Designing a minibinder against a bacterial response regulator

The target is a response regulator from a bacterial two-component system, or possibly one domain of it. Its binding site is a mostly helical surface with an adjoining loop, where a hydrophobic patch lies between acidic side chains.

Target sequence: MKKILIIDDDEDIISLIKIILENESYSVIGASSGEEGIKTAIKQKPELILLDIMMPIMDGWEILKMLRTEESTRKIPVAMLTCKTDVKDKLTGLQEGAIDYITKPFSPEELIERVDKIFKILHI

Starting binder, 63 residues: DPEYDYLERLARRLARRHPRSGRVFLNIIRKARREYRADPAAKLKKARALIAIGKYIRDTLAR

This is the structural model for those sequences.
């Protein structure tokens, strides 16, 4: 069972993503802060991280950067979650090593399709 | 259970306009209802997720 970590300060988003993806036979762990997310990624070693950009205290770009510097997590693929943003933000995400960019609000179908595609591309 | 009946009605309304999204939520809601029948405590475990589904569907239908 493939393990996914969702890092988002919105508990409703965490709960929604968990129930959608668990119904698709993924194992999903939630973290409601950047600090909790980084600690969880190190401990649980998920195969994919869904990372919200807009969080209080530590934004998602800072969290992505920290994940890339930590030996145990630097290779974990990261897809960014964001409210509607322009092309410049998508380019920043790709340049910083994000594998995909998912706009909120997402449909459950879009979320499933993008996650399935990531695992297919990575041959996991 | 009237809460699961309500959620299924919402998911069916979503399915009329967004068939694939409605089907995903219908499947989730039906699975949760089966789990509740087997273990009544399962409803409490999924309460936040079911509320989030309801909010999502209502917001989508309002657009």
């Amino acid at each position: 069972m493939k393990k996914i970590l969702i890092i988002d300060d919105d508990e409703d988003i965490i709960s929604l993503i968990k129930i959608i993806l668990e119904n698709e036979s993924y194992s999903v762990i939630g973290a409601s802060s950047g600090e909790e997310g980084i600690k969880t990624a190190i401990k649980q070693k998920p195969e994919l991280i869904l990372l919200d950009i807009m969080m209080p205290i530590m934004d998602g770009w800072e969290i992505l950067k920290m994940l890339r510097t930590e030996e145990s997590t630097r290779k974990i693929p990261v897809a960014m979650l964001t409210c509607k943003t322009d092309v410049k933000d998508k380019l920043t995400g790709l340049q910083e090593g994000a594998i995909d960019y998912i706009t909120k609000p997402f449909s459950p179908e879009e979320l499933i399709e993008r996650v399935d595609k990531i695992f297919k591309i990575l041959h996991i | 259970d009237p809460e699961y009946d309500y959620l299924e009605r919402l998911a069916r309304r979503l399915a009329r306009r967004h068939p694939r999204s409605g089907r995903v939520f219908l499947n989730i809601i039906r699975k949760a209802r089966r789990e509740y029948r087997a273990d009544p405590a399962a409803k409490l475990k999924k309460a936040r997720a079911l509320i989030a589904i309801g909010k999502y569907i209502r917001d989508t239908l309002a657009r």

The patch includes the target's Leu16, Ile19, Ile20, Pro108 and Ile112, flanked by Glu11 and Asp12 on one helix and Glu109 and Glu113 on another. The binder faces it with its second and third helices. All structures and mutation effects here are computed rather than measured. Each mutant is made from and compared with the template, meaning the best design so far.

Problem. The budget covers only mutants expected to improve binding. Does N27G qualify?

Solution. It qualifies; predicted binding goes up. Asn27, on the binder's second helix, only grazes the target's Asn23, and glycine makes no lasting contact there. Elsewhere, binder Tyr56 gains packing against target Leu16, so the benefit may come from a small adjustment in fit. N27G enters the template.

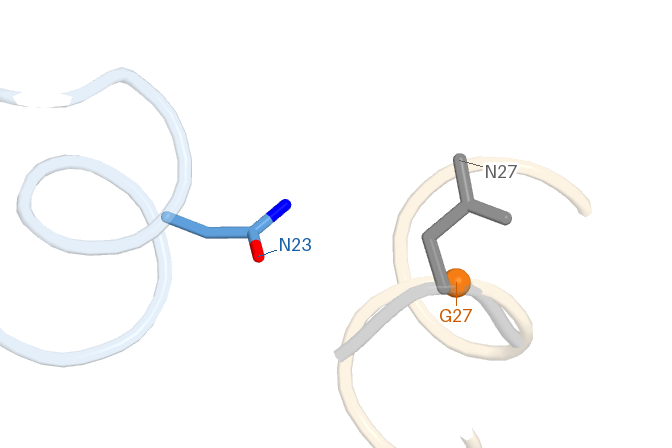
N27G beside target Asn23, with the old side chain gray, the new one orange and target residues blue, as in all the close-ups. Here and below, any dashes link polar atoms that lie close in one sampled model; some don't hold up in repeat predictions, and the text doesn't count them.

Problem. After V24I+Y56W, does the binder attach to the target better than before?

Solution. Yes, it is predicted to attach better. On the second helix, Ile24 keeps valine's contacts with target Pro108 and Ile112 and also reaches Glu109. On the third, Trp56 retains tyrosine's hydrogen bond to the target's Phe106 backbone and its contact with Pro108, while trading packing on Leu16 for Phe106 and Ser107. The larger side chains plausibly cover this region more fully, though neither can be credited alone. Both are carried forward.

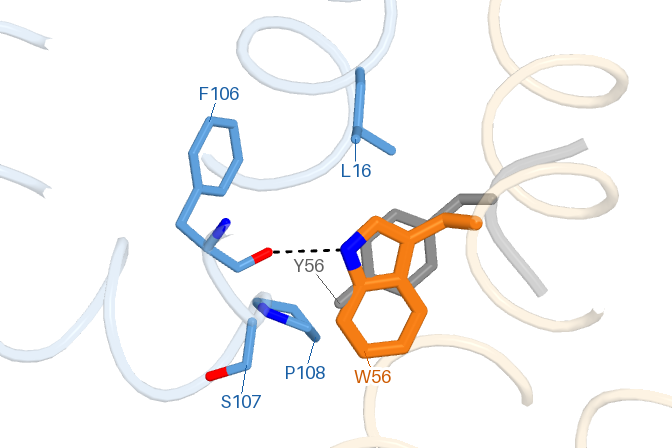
Y56W with target Leu16, Phe106, Ser107 and Pro108.

Problem. How should the R48S mutant rank against the template in binding?

Solution. Far below it, by prediction. Arg48, on the binder's third helix, lies against target Glu11 and Ser15 and forms a salt bridge with Asp12. With serine, the binder cannot be placed reliably. A short, neutral side chain probably lacks the reach and charge that this acidic edge calls for.

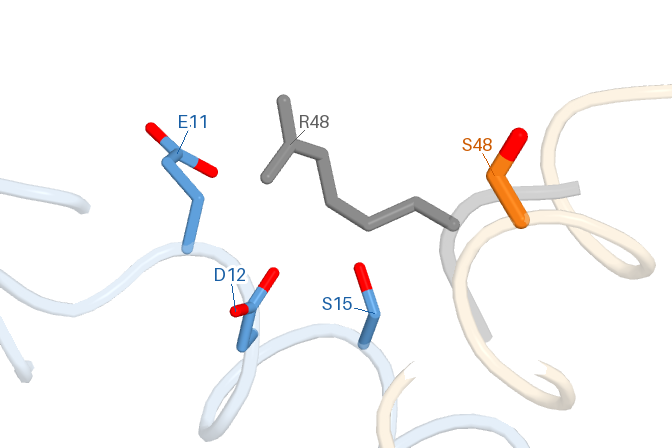
R48S with target Glu11, Asp12 and Ser15.

Problem. Does R20D favor or disfavor binding to the target?

Solution. It strongly disfavors predicted binding. Arg20, on the binder's second helix, rests against target Glu109 and forms salt bridges with Glu109 and Glu113. The mutant yields no dependable complex. Aspartate would bring negative charge toward those glutamates, likely turning attraction into repulsion.

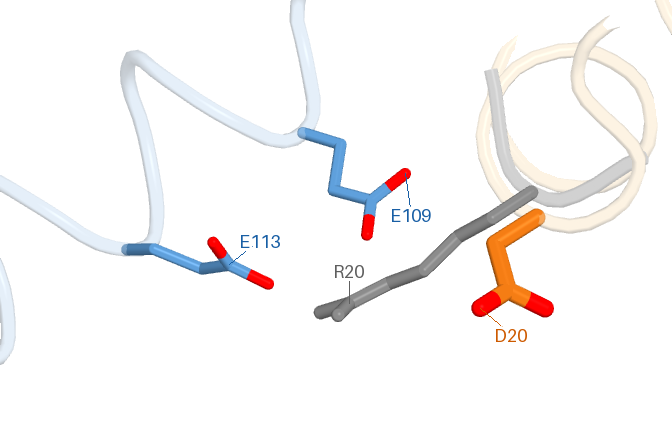
R20D with target Glu109 and Glu113.

Problem. Is R20Y+S21N an upgrade?

Solution. No, it is a large predicted downgrade, and the binder's position becomes uncertain. Tyrosine cannot reproduce Arg20's salt bridges to the target glutamates, while asparagine adds bulk where the binder's Ser21, also on the second helix, meets target Pro108. Either mutation, or both, could be responsible.

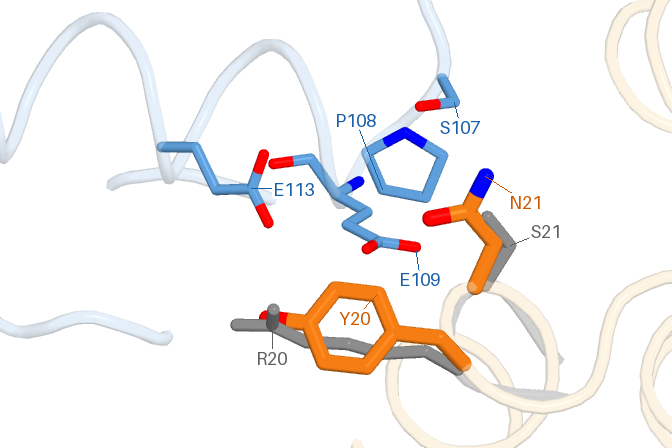
R20Y+S21N with target Ser107, Pro108, Glu109 and Glu113.

Problem. Does A49L leave the binder's affinity intact?

Solution. No, predicted affinity drops sharply. Ala49, on the third helix, sits against target Ser15 and Ile19; leucine meets Leu16 instead, and the binder shifts. Binder Ile24 loses target Glu109 and Ile112, and binder Phe25 loses target Leu16. New contacts do not compensate, although binder Ile53 and Trp56 reach that leucine and binder Arg20 forms a salt bridge with target Glu24. The larger side chain apparently does not fit alanine's space.

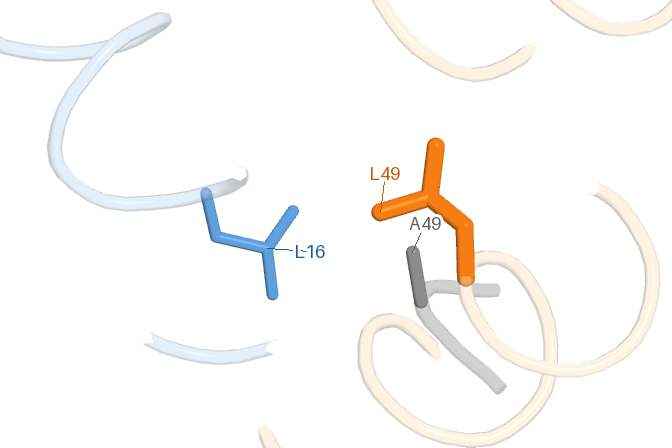
A49L with target Leu16.

Problem. If only mutants that improve binding are worth making, does S21I qualify?

Solution. It does not; predicted binding falls a long way. The binder's Ser21 nestles against target Pro108, and with isoleucine no convincing arrangement emerges. A hydrophobic group might seem a good partner for proline, but this branched one probably needs too much room.

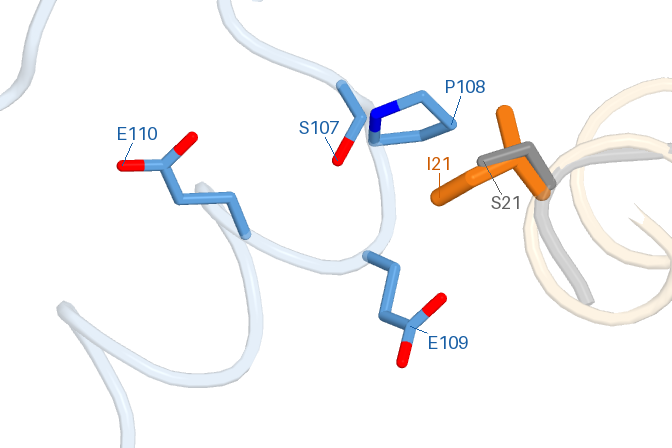
S21I with target Ser107, Pro108, Glu109 and Glu110.

Problem. Does the binder attach better after K46I+A49L?

Solution. No, it is predicted to attach much less well. In the template's third helix, Lys46 brushes target Ile19, and Ala49 contacts target Ser15 and Ile19. The mutant's contacts cannot be assigned with confidence. Since A49L is damaging alone, it may account for the result, leaving the effect of K46I unknown.

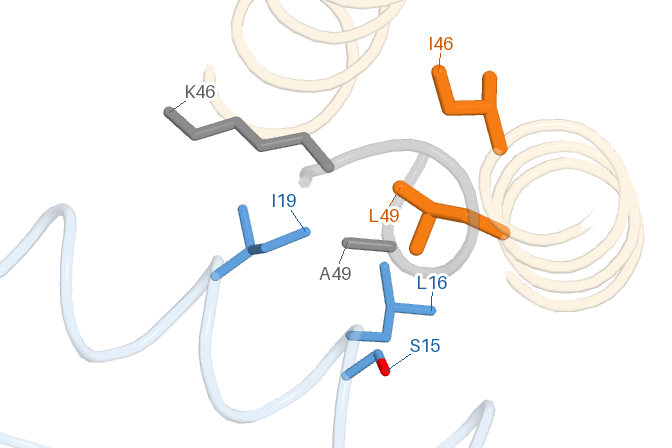
K46I+A49L with target Ser15, Leu16 and Ile19.

Problem. Where does R48K rank relative to the template?

Solution. Far below it in predicted binding, with no trustworthy placement on the target. Lysine keeps the positive charge, so charge alone seems insufficient at binder position 48. Arginine's longer reach and flat guanidinium group may be what lets it pair with target Asp12 while lying along Glu11 and Ser15.

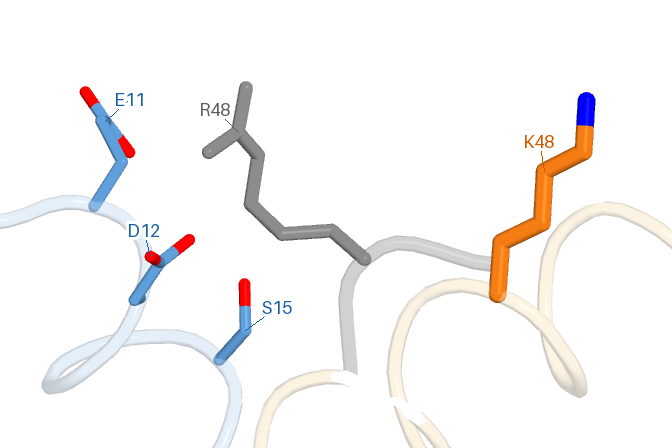
R48K with target Glu11, Asp12 and Ser15.

Problem. Is binding favored or disfavored by I28H?

Solution. It is heavily disfavored in the prediction. Ile28, on the binder's second helix, presses against target Ile19, Ile20 and Asn23. Histidine leaves the complex poorly defined, probably because a flat, polar ring is a poor substitute for an aliphatic side chain on this largely hydrophobic surface.

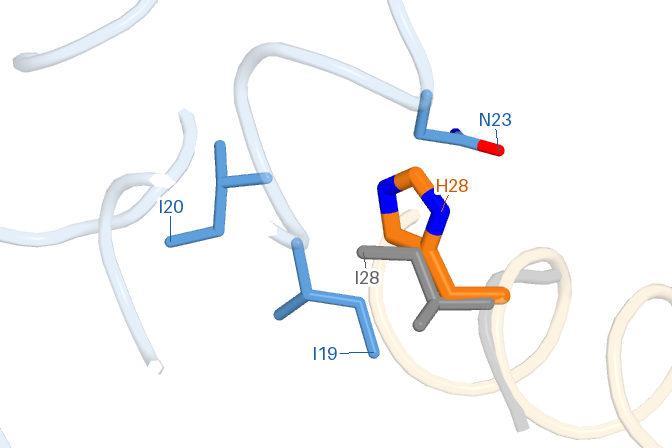
I28H with target Ile19, Ile20 and Asn23.

Problem. Does P2A count as an upgrade?

Solution. Yes, a predicted upgrade. Neither proline nor alanine at this position, near the start of the binder's first helix, keeps contact with the target. Binder Arg48 gains packing against target Asp12, but the contacts do not explain how the mutation would bring that about. P2A joins the template.

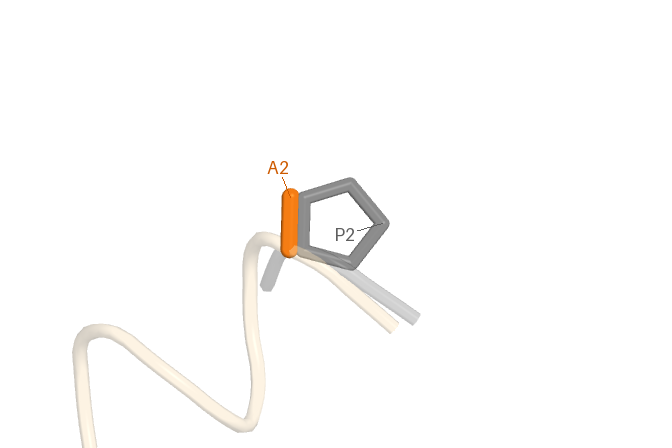
P2A in the binder, with no target residue near enough to be drawn.

Problem. Is affinity intact after A49V?

Solution. No, computed affinity drops steeply. Where the binder's Ala49 fits against target Ser15 and Ile19, valine leaves no reliable docking arrangement. Taken with the leucine mutant, this suggests that even a modest increase in size crowds the position.

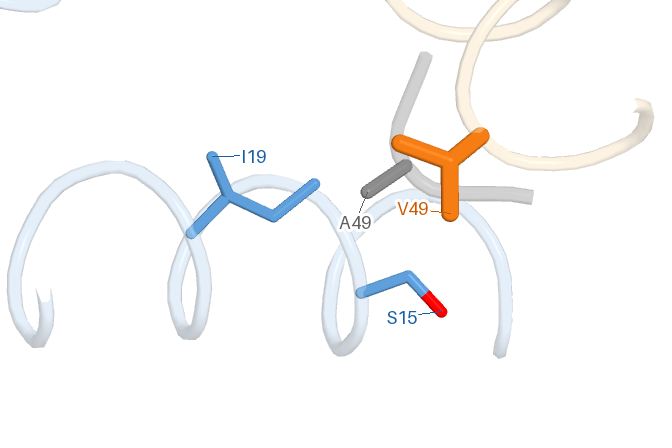
A49V with target Ser15 and Ile19.

Problem. On a budget reserved for better binders, does H18Q qualify?

Solution. It does not; predicted binding is about flat. His18 lies in a binder loop without persistent target contact, and glutamine only skims the target's Ser107. So light a touch seems to add little, and the template keeps histidine.

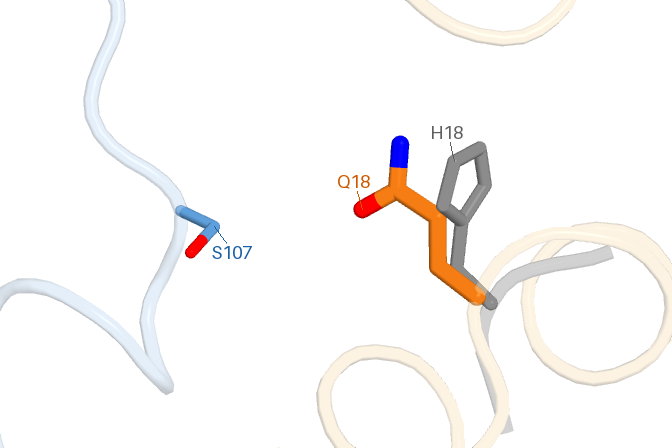
H18Q with target Ser107.

Problem. Would I51K+A52V make the binder attach better than before?

Solution. Yes, the modelled attachment is better. Both mutations are on the third helix, where position 51 has no sustained target contact before or after. Ala52 scarcely reaches target Asp12 and Leu16, whereas valine packs against both, though binder Arg48 gives up its packing on Asp12 while keeping the salt bridge. Valine may fill a small gap, but no mutant separates its effect from that of I51K. Both enter the template.

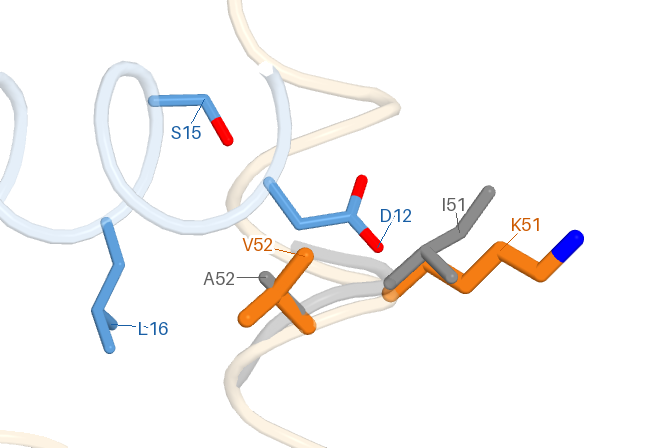
I51K+A52V with target Asp12, Ser15 and Leu16.

Problem. How does R63T rank against the template?

Solution. About level in predicted binding. This is the binder's last residue, in a terminal loop, and neither arginine nor threonine engages the target steadily, which probably explains the indifference. Arg63 stays.

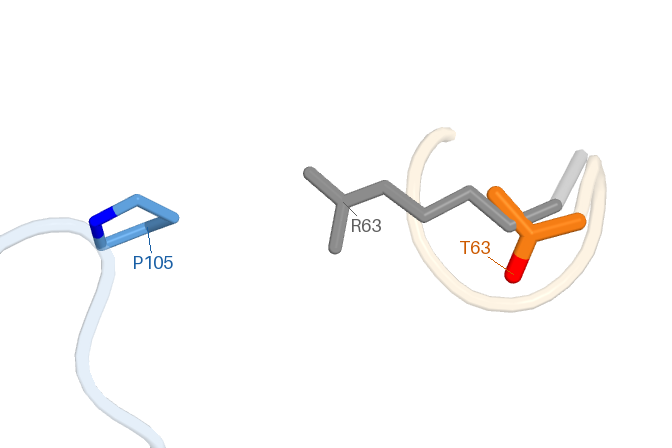
R63T with target Pro105.

Problem. Does F25Y+V52M work for or against binding?

Solution. Strongly against predicted binding, with no credible bound arrangement. On the binder's second helix, Phe25 lies among target Leu16, Ile20 and Pro108, where tyrosine might bury a hydroxyl without a partner. Methionine might also overfill the space that binder Val52 occupies beside target Asp12 and Leu16. This mutant cannot distinguish the two explanations.

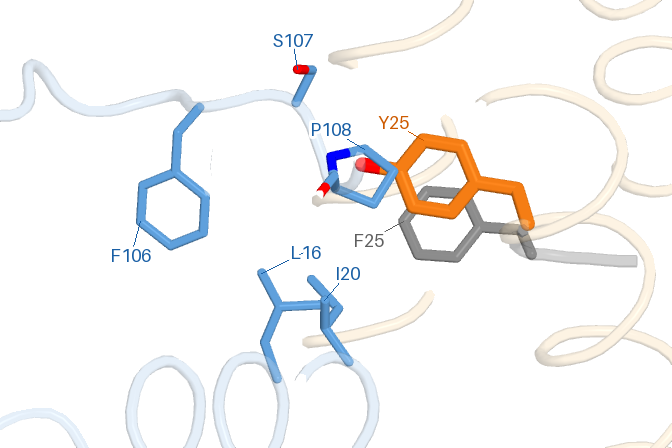
F25Y with target Leu16, Ile20, Phe106, Ser107 and Pro108.

Problem. Is S21F an upgrade on the template?

Solution. No, it is a major predicted downgrade. An aromatic ring replaces the small binder serine next to target Pro108, and the binder no longer settles into a clear position. Asparagine, isoleucine and phenylalanine are all larger than serine, so crowding fits every mutant at this position, although asparagine appears only alongside R20Y.

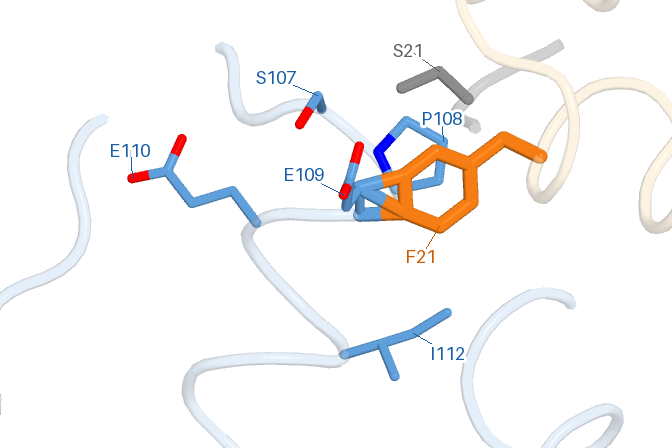
S21F with target Ser107, Pro108, Glu109, Glu110 and Ile112.

Problem. Does R20S+A49M preserve the binder's affinity?

Solution. No, expected affinity drops greatly. Binder Ser20 still touches target Glu109 but lacks arginine's salt bridge to Glu113. Binder Met49 keeps target Ile19 and loses Ser15. Nearby, binder Ile28 and Lys46 lose target Ile20 and Ile19 respectively, binder Val52 and Trp56 gain target Ile19 and Leu16 respectively, and binder Arg48 swaps packing on target Ser15 for a hydrogen bond. Lost charge pairing and added bulk may both contribute.

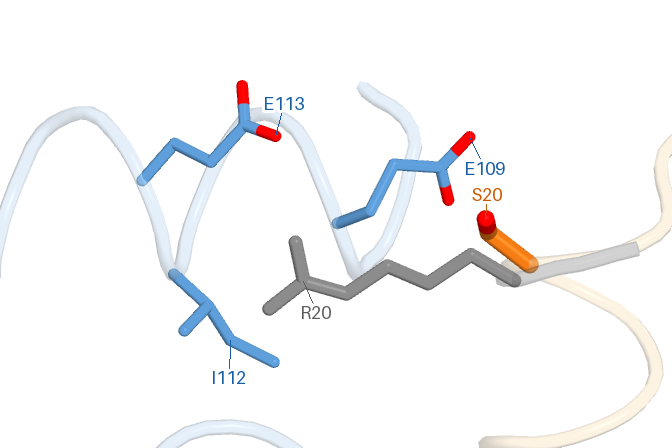
R20S with target Glu109, Ile112 and Glu113.

Problem. Only mutants that improve binding earn a place in the budget. Does R48Q+V52I?

Solution. It does not; predicted binding goes far down. Binder Gln48 forms a hydrogen bond to target Asp12, but arginine's salt bridge and its packing against Glu11 and Ser15 are gone. Binder Ile52 contacts target Asp12 and Leu16, as valine does. The other mutants at position 48 make R48Q the likelier cause, without clearing V52I.

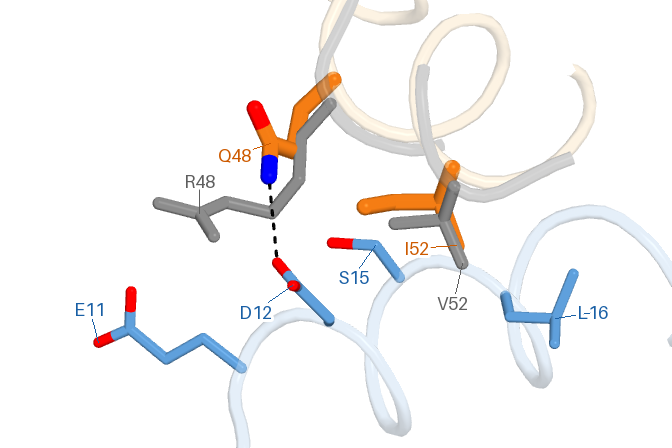
R48Q+V52I with target Glu11, Asp12, Ser15 and Leu16.

The best design overall carries P2A+V24I+N27G+I51K+A52V+Y56W. Its predicted binding is far better than that of the starting binder, and its interface is modelled with confidence.

Final binder: DAEYDYLERLARRLARRHPRSGRIFLGIIRKARREYRADPAAKLKKARALKVIGKWIRDTLAR

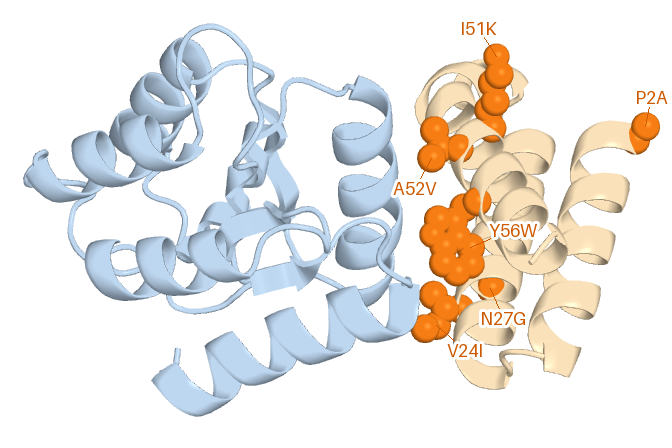
The final complex, with the target pale blue, the binder pale orange and the side chains that differ from the start shown as orange spheres.

For this target, the predictions favor a binder with a hydrophobic center and arginine at each acidic edge. Binder Arg20 pairs with target Glu113 and contacts Glu109, while binder Arg48 pairs with target Asp12. Between them, the binder's Ile24, Phe25, Ile28, Val52 and Ile53 cover the patch formed by the target's Leu16, Ile19, Ile20, Pro108 and Ile112, with binder Lys46 also leaning on target Ile19. At binder position 56, a large aromatic residue that can donate a hydrogen bond suits the target loop around Phe106.

The predictions also favor small side chains at binder positions 21 and 49, where serine and alanine appear to fit closely. Modest enlargement at positions 24, 52 and 56 accompanies improvement, though always in paired mutations, and Ala2 and Gly27 seem to help indirectly. The changes to avoid are added bulk at 21 or 49, loss of positive charge at 20, replacement of Arg48 even by lysine, and polar groups in the hydrophobic center, at 28 and possibly at 25.